The target is an N-acetyltransferase domain-containing protein from Actinomycetes, and the sequence used here may represent a single domain of it.

Target sequence: MRLYTPADADALAALLTGSSWPFHGRPGVDAEAARGMTGGFHGDGVRAFWIGGALGVIRLVDLGDPTAVVDLRIAAAHRGRGLGPAALRFATSYAFAGFPGLRRVEGVTRLDNTAMRAVFTRCGYVKEGHHRRAWPAAGTWHDAITYAVLREDWASGTTTPVDWAS

The starting design is a 90-residue minibinder: DIKLEILESRLKKIADRLLKKYEGEDDKLSYELFIANKPGIYFVLIETYKYDKDGNEINAYADTFNVDKDDLEAGIIFIEKELEEQVKKL

Backbone model:
């Protein structure tokens, strides 16, 4: 997969402005907002990858920490085509193989983002939290769901469930 | 792990040779190699980078491979072929 580099800032801005993002904090991204966001896709502890050349982007942050965070964006016209699971599997393996200090990778999505929740589950991520009204978007508050995958489970091909009864 | 050390040494030599072969006068190429031990396979991650003459990163790729622990040579041959095609794209 091709890594995002600072030379790609205009292409990233075009992706961000060219789609609606109904499950992100900024559903509509204008040119000024897009320019302000590009700095978050490169830097210390950050890696981002192009999906299908320019159909989307997946970003890992906090790669220097024991927990990295993953964020995924696929252009509206290309959603529902199986690109999400492939990108997330790649990013997860990249994180654990390339950053030995990582213990887990986590992602957060809105409760009502059923597609992204399915992507997490398909990739061996386990639901770890339900945060009521934690996600602000477009003047309202949504519930957020946290998923994570453990290094040991990635390495061995297992899935260790959360014990919700405890 | 003797097999992992053999695999790593072989792949480093291949990467060094391929980057030197395709490195231009005005560009600098580099790589990073990571190998994870998994049941039945070595998981190989290779990053390849291109920098301009001022040291700016202008292109980069990350490629992953599964190498069968019982057939390192087949995995090495496959990775060499795929890595050469990837380095050409830098």
């Amino acid at each position: 997969m091709r890594l995002y580099t600072p030379a790609d800032a205009d292409a990233l801005a075009a992706l961000l402005t060219g789609s609606s993002w109904p499950f992100h904090g900024r559903p509509g991204v204008d040119a000024e907002a897009a320019r302000g966001m590009t700095g978050g896709f490169h830097g210390d502890g950050v890696r981002a990858f192009w999906i299908g050349g320019a159909l989307g982007v997946i970003r890992l942050v906090d790669l220097g920490d024991p927990t990295a965070v993953v964020d995924l964006r696929i252009a509206a016209a290309h959603r529902g085509r199986g690109l999400g699971p492939a990108a997330l599997r790649f990013a997860t393996s990249y994180a654990f193989a390339g950053f030995p200090g990582l213990r887990r990778v986590e992602g957060v999505t809105r409760l009502d983002n059923t597609a992204m929740r399915a992507v997490f589950t398909r990739c061996g991520y386990v639901k770890e939290g339900h945060h009521r009204r934690a996600w602000p978007a477009a003047g309202t508050w949504h519930d957020a769901i946290t998923y994570a995958v453990l290094r040991e489970d990635w390495a061995s091909g297992t899935t260790t469930p959360v014990d919700w009864a405890s | 792990d003797i097999k992992l050390e053999i695999l790593e040494s072989r792949l480093k030599k291949i990467a060094d040779r391929l980057l030197k072969k395709y490195e231009g006068e005005d560009d600098k190429l580099s790589y990073e190699l990571f190998i994870a031990n998994k049941p039945g396979i070595y998981f190989v991650l290779i990053e390849t980078y291109k920098y301009d003459k001022d040291g700016n990163e202008i292109n980069a790729y990350a490629d992953t491979f599964n190498v069968d622990k019982d057939d390192l040579e087949a995995g090495i041959i496959f990775i060499e072929k795929e890595l050469e095609e990837q380095v050409k794209k830098l």

The site includes the target's N-terminal loop residues M1, R2, L3 and T5, the strand residue F49, and a helical surface made of F90, S93, Y94, A97 and G98 together with W154, A155 and S156. The binder meets it with three strands. The first lies against target A97, G98, W154 and A155, the second against target S93, Y94, A97 and W154, and the third runs alongside the target's N-terminus, joined to it by backbone hydrogen bonds. All structures and all changes in binding described here are computed predictions, untested by experiment.

Each variant is made from the baseline, the best design so far, and compared with it. The first carries F34H, in the binder's first strand, and ranks higher than the starting design. Phenylalanine rests against target A97 and G98, and histidine does the same, so the contacts do not explain the gain. A smaller, more polar ring may simply suit this spot better. F34H enters the baseline.

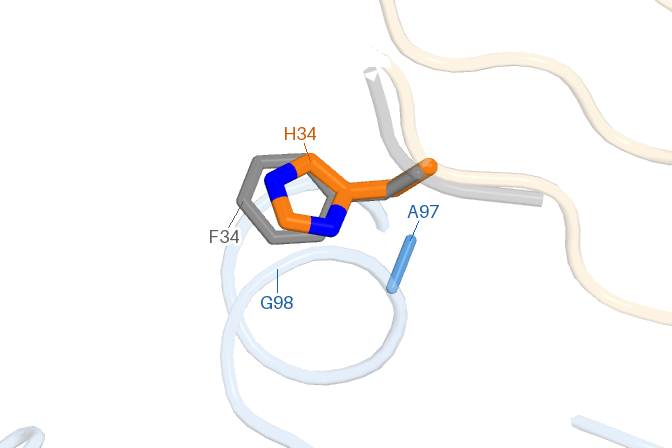
Binder substitution F34H beside target A97 and G98, with the old side chain in gray, the new one in orange and target residues in blue. The close-ups each come from a single predicted structure, whose polar contacts are dashed; the description keeps to bonds found in a majority of the models.

With Y61D, in the third strand, predicted affinity is lower. The tyrosine lies against target R2, whereas aspartate only grazes target M1, R2 and L3. A negative charge near arginine might look attractive, but no salt bridge appears, and the short side chain probably cannot replace the broad surface of a ring. The binder keeps Y61.

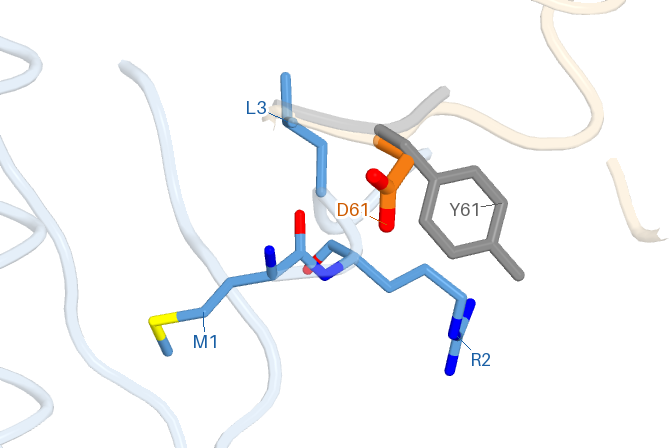
Binder substitution Y61D with target M1, R2 and L3.

The variant combining F43W, A60H and Y61K ranks far lower. In the baseline, binder F43 contacts target S93, A97 and W154, binder A60 touches target L3 and pairs with its backbone, and binder Y61 meets target R2. The variant cannot be placed reliably on the target, so its contacts are unknown. Crowding by the larger residues at 43 and 60 is plausible, as is repulsion between lysine and target R2, but these effects cannot be separated.

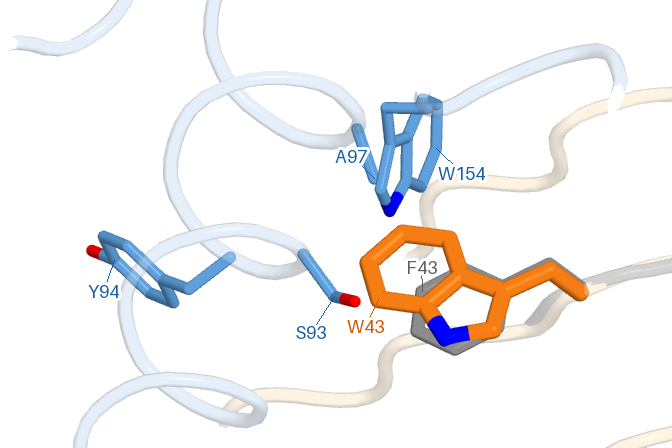
Binder substitution F43W, with the variant laid onto the earlier design's pose, near target S93, Y94, A97 and W154.

Changing the third strand with I58Q and A62D gives a design predicted to bind far worse. Binder I58 has no consistent target contact, while binder A62 forms a backbone hydrogen bond with target M1 and touches target Y94. No dependable binding arrangement emerges for the variant. The cost of burying a carboxylate among hydrophobic residues makes A62D the likelier cause, although I58Q may contribute.

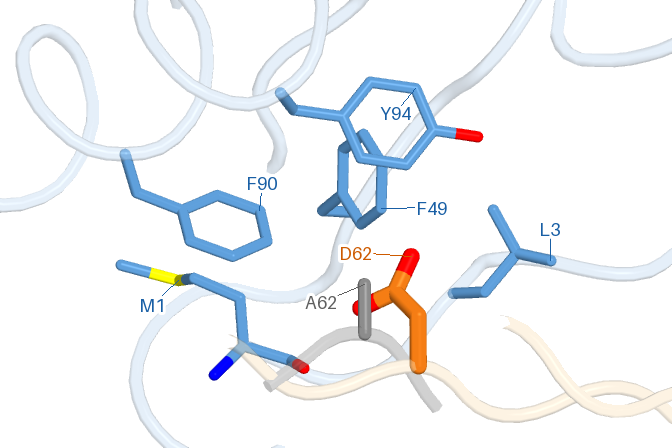
Binder substitution A62D with target M1, L3, F49, F90 and Y94.

A62V on its own ranks lower than the baseline. Valine preserves the backbone bond to target M1 and the contact with Y94, and adds packing against target M1, L3, F49 and F90. Elsewhere, binder K38 loses its packing against target W154. The branched side chain may be wedging the binder out of its preferred position, a reminder that touching more residues need not mean fitting better. Alanine stays.

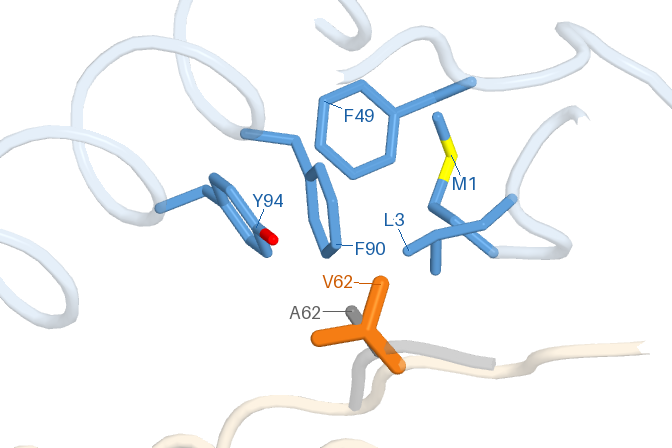
Binder substitution A62V among target M1, L3, F49, F90 and Y94.

For A36V together with F65W, predicted affinity is higher. In the binder's first strand, A36 reaches only target W154, while valine also reaches target A97, plausibly filling hydrophobic space between them. Neither residue at binder position 65 makes a lasting target contact. Binder D63 gains a hydrogen bond to the backbone of target M1, while binder K38, P39 and T64 lose packing against target W154, S156 and F90, respectively. Valine offers the more direct explanation, but neither substitution is tested alone. Both are carried forward.

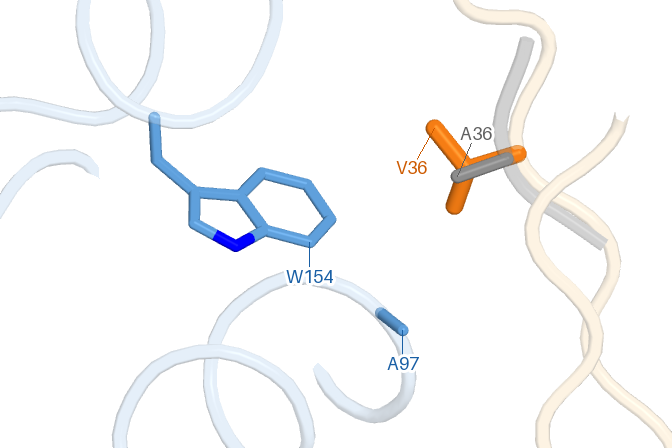
Binder substitution A36V with target A97 and W154.

A variant with L4E, D16E and E47D ranks about level with this new baseline and is not adopted. Binder positions 4 and 16 lie in the first helix and have no consistent target contact before or after. In the second strand, binder E47 both touches target Y94 and hydrogen-bonds to it. The shorter aspartate stays in contact but loses the bond, which suggests that this bond contributes little, unless the helix substitutions compensate.

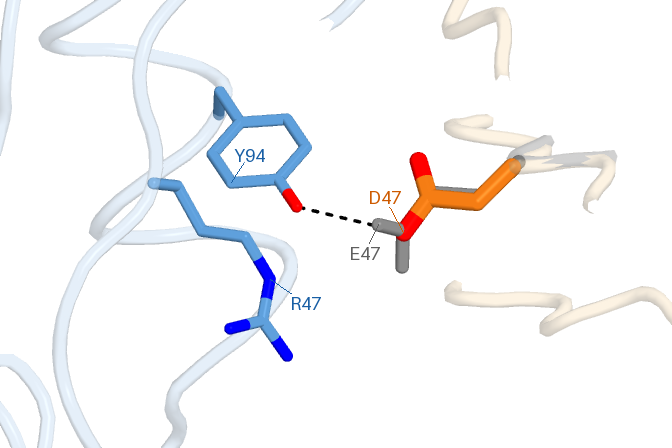
Binder substitution E47D with target R47 and Y94.

V36E, K38T and E47Q together make predicted affinity far lower. Glutamate at binder position 36 forms a salt bridge with target R151 and still meets W154, but gives up valine's contact with target A97. Threonine at 38 remains against target A155 but lacks lysine's hydrogen bond to the backbone of target W154. Glutamine at 47 retains the interactions with target Y94 and adds contact with L3. The lost contacts thus point toward the first strand, without isolating a cause, and the new salt bridge does not rescue the variant.

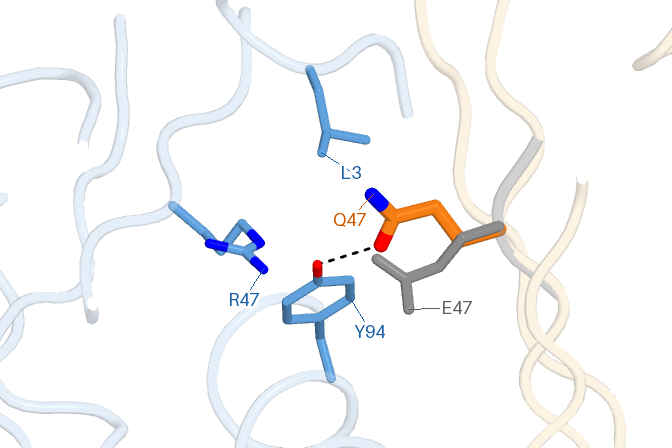
Binder substitution E47Q with target L3, R47 and Y94.

E47D alone leaves predicted affinity essentially unchanged. In this model, aspartate keeps both the contact and the hydrogen bond that glutamate makes with target Y94. Either acidic side chain appears able to serve here, and the baseline retains E47.

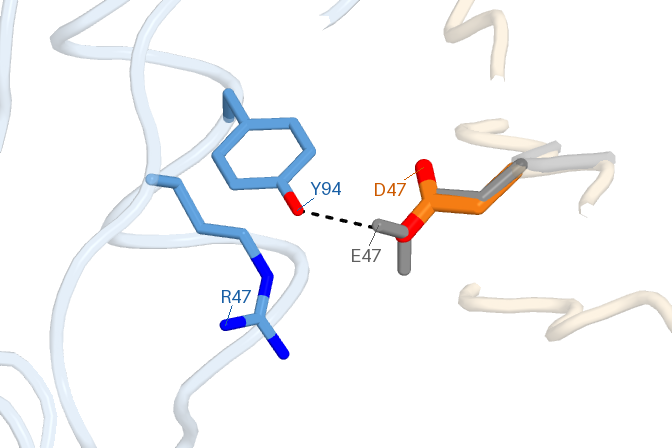
The single binder substitution E47D beside target R47 and Y94.

The A62L variant is predicted to bind far worse. Leucine maintains the backbone bond to target M1 and extends alanine's contact with target Y94 to L3, F49 and F90. Binder E57 gains a salt bridge with target R47, but the hydrogen bonds from binder E47 to target Y94 and from binder D63 to the target M1 backbone disappear. The penalty grows from valine to leucine, as expected if extra bulk at this position displaces the surrounding interface.

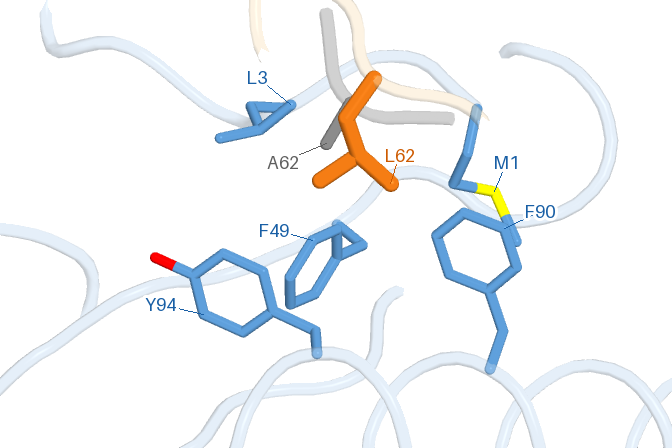
Binder substitution A62L among target M1, L3, F49, F90 and Y94.

When E47M, N59D and A62S are combined, the design ranks far lower. In the baseline, binder E47 and A62 both meet target Y94, and binder N59 only brushes target R2 and T5. The variant's placement is too uncertain for its contacts to be read. Methionine removes a carboxylate and serine brings a hydroxyl into hydrophobic surroundings, but the loss cannot be assigned to any one substitution.

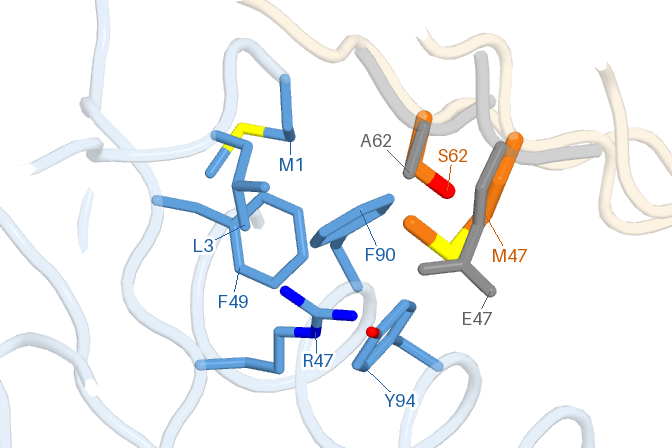
Binder substitutions A62S and E47M with target M1, L3, R47, F49, F90 and Y94.

Pairing L19V with E47D yields about the same rank, so the baseline stands. Binder position 19, in the first helix, makes no persistent target contact as leucine or valine. Aspartate at 47 touches target Y94, this time without the hydrogen bond. The E47D variants rank near the baseline whether or not that bond appears, strengthening the inference that it is dispensable.

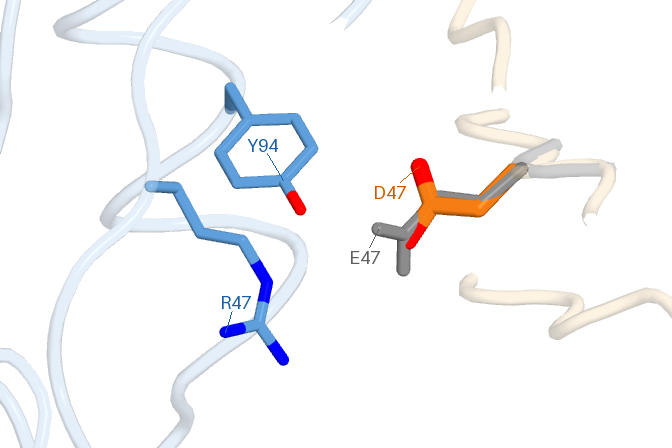
Binder substitution E47D near target R47 and Y94.

Predicted affinity is far lower with F43R, E57N and N59D. Arginine at binder position 43 hydrogen-bonds to target S93 but loses the phenyl ring's packing against target S93, A97 and W154. Asparagine at 57 retains only a glancing contact with target T5. Binder D59 gains a salt bridge with target R2, and binder K38 gains a hydrogen bond to the backbone of target A155. A reasonable reading is that these polar gains cannot repay the loss of hydrophobic packing, though F43R is not tested alone.

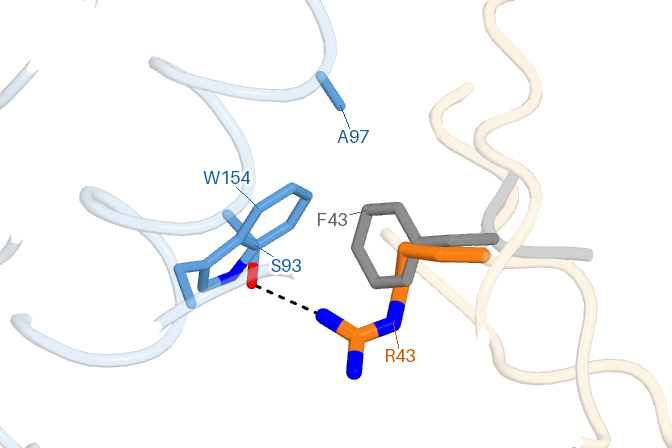
Binder substitution F43R with target S93, A97 and W154.

I58V, A62L and D63V, all in the third strand, produce a variant that ranks far lower. In the baseline, binder I58 lightly touches target T5 and A7, while binder A62 and D63 both hydrogen-bond to the backbone of target M1. The model finds no trustworthy placement for the variant. A62L already carries a large penalty alone and may be sufficient to explain this one, while the effects of the two valines remain unresolved.

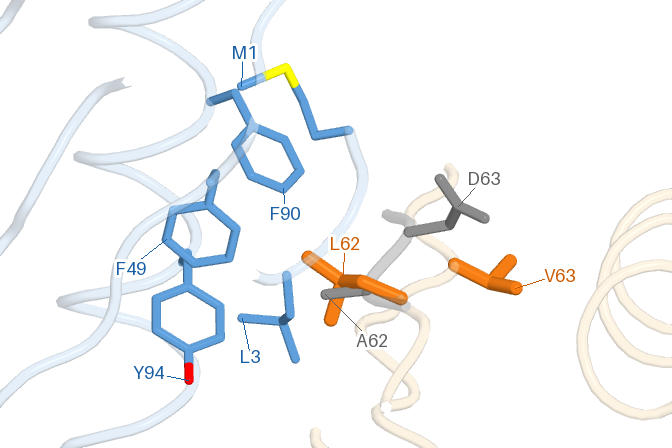
Binder substitutions A62L and D63V with target M1, L3, F49, F90 and Y94.

The variant carrying N37P, D54K and E57L is predicted to bind better. Leucine at binder loop position 57 lies against target T5, as glutamate does, and may better match threonine's methyl group. Binder positions 37, in the first strand, and 54, in a loop, have no regular target contact in either form. Elsewhere, binder P39 regains contact with target S156, and binder A62 now reaches target F49 and F90. The binder may be settling more snugly, but which substitution is responsible is unknown. All three join the baseline.

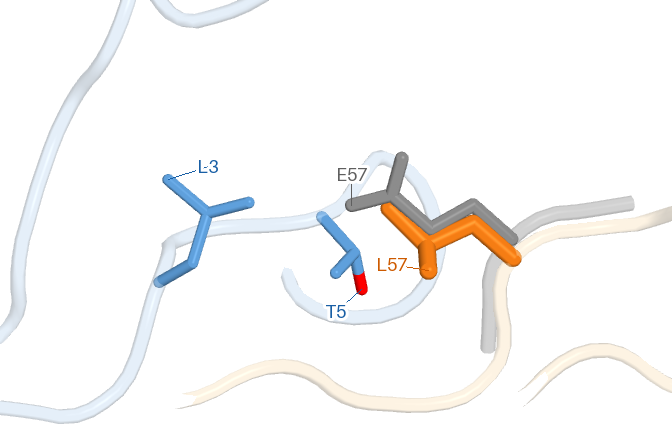
Binder substitution E57L with target L3 and T5.

Introducing A62S alone lowers predicted affinity. Serine keeps the backbone bond to target M1 and the contacts with target F90 and Y94, but loses alanine's contact with target F49. Because serine is close to alanine in size, the likely problem is polarity: its hydroxyl must shed water to sit among aromatic rings. The substitution is discarded.

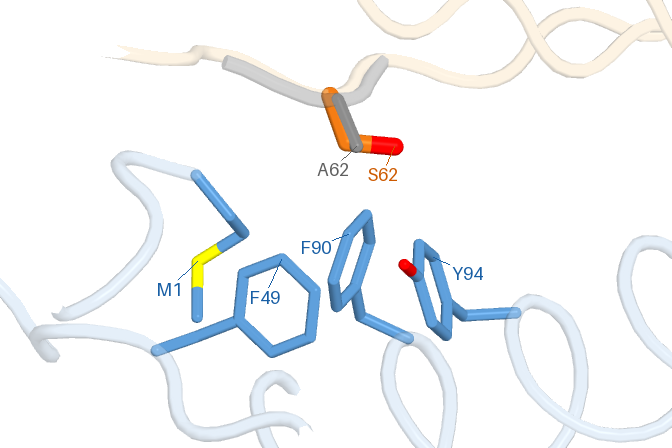
Binder substitution A62S with target M1, F49, F90 and Y94.

The best design overall carries F34H, A36V, N37P, D54K, E57L and F65W. It ranks far higher than the starting design, and its interface is predicted with confidence.

Final sequence: DIKLEILESRLKKIADRLLKKYEGEDDKLSYELHIVPKPGIYFVLIETYKYDKKGNLINAYADTWNVDKDDLEAGIIFIEKELEEQVKKL

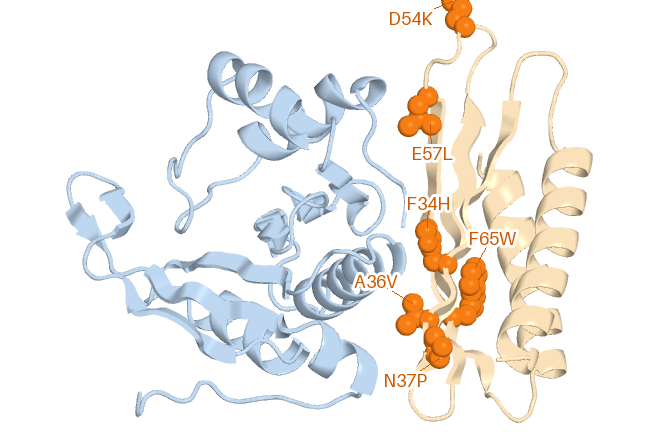
The whole final complex, with the target in pale blue, the binder in pale orange and side chains that differ from the start as orange spheres.

For this target, the predictions favor a binder strand that pairs with the N-terminus, with backbone hydrogen bonds from binder A60 to target L3 and from binder A62 to target M1, supported by binder D63. The clearest preference is for a small, nonpolar side chain at binder position 62, facing target F49, F90 and Y94, where alanine outranks valine, leucine and serine. At binder position 61, tyrosine is favored over aspartate against target R2.

Across the target's helical surface, the favored design places hydrophobic binder residues V36, F43 and L45 over target Y94, A97 and W154. Binder H34 is preferred to phenylalanine beside target A97 and G98, binder K38 bonds to the backbone of target W154, and binder position 47 accepts glutamate or aspartate. Support for binder V36, K38, F43 and L57 comes only from combined substitutions, and L45 is never varied. The predictions argue against bulk or polarity at binder position 62 and, less directly, against exchanging hydrophobic packing at 36 or 43 for charged side chains, even when those form a new salt bridge or hydrogen bond.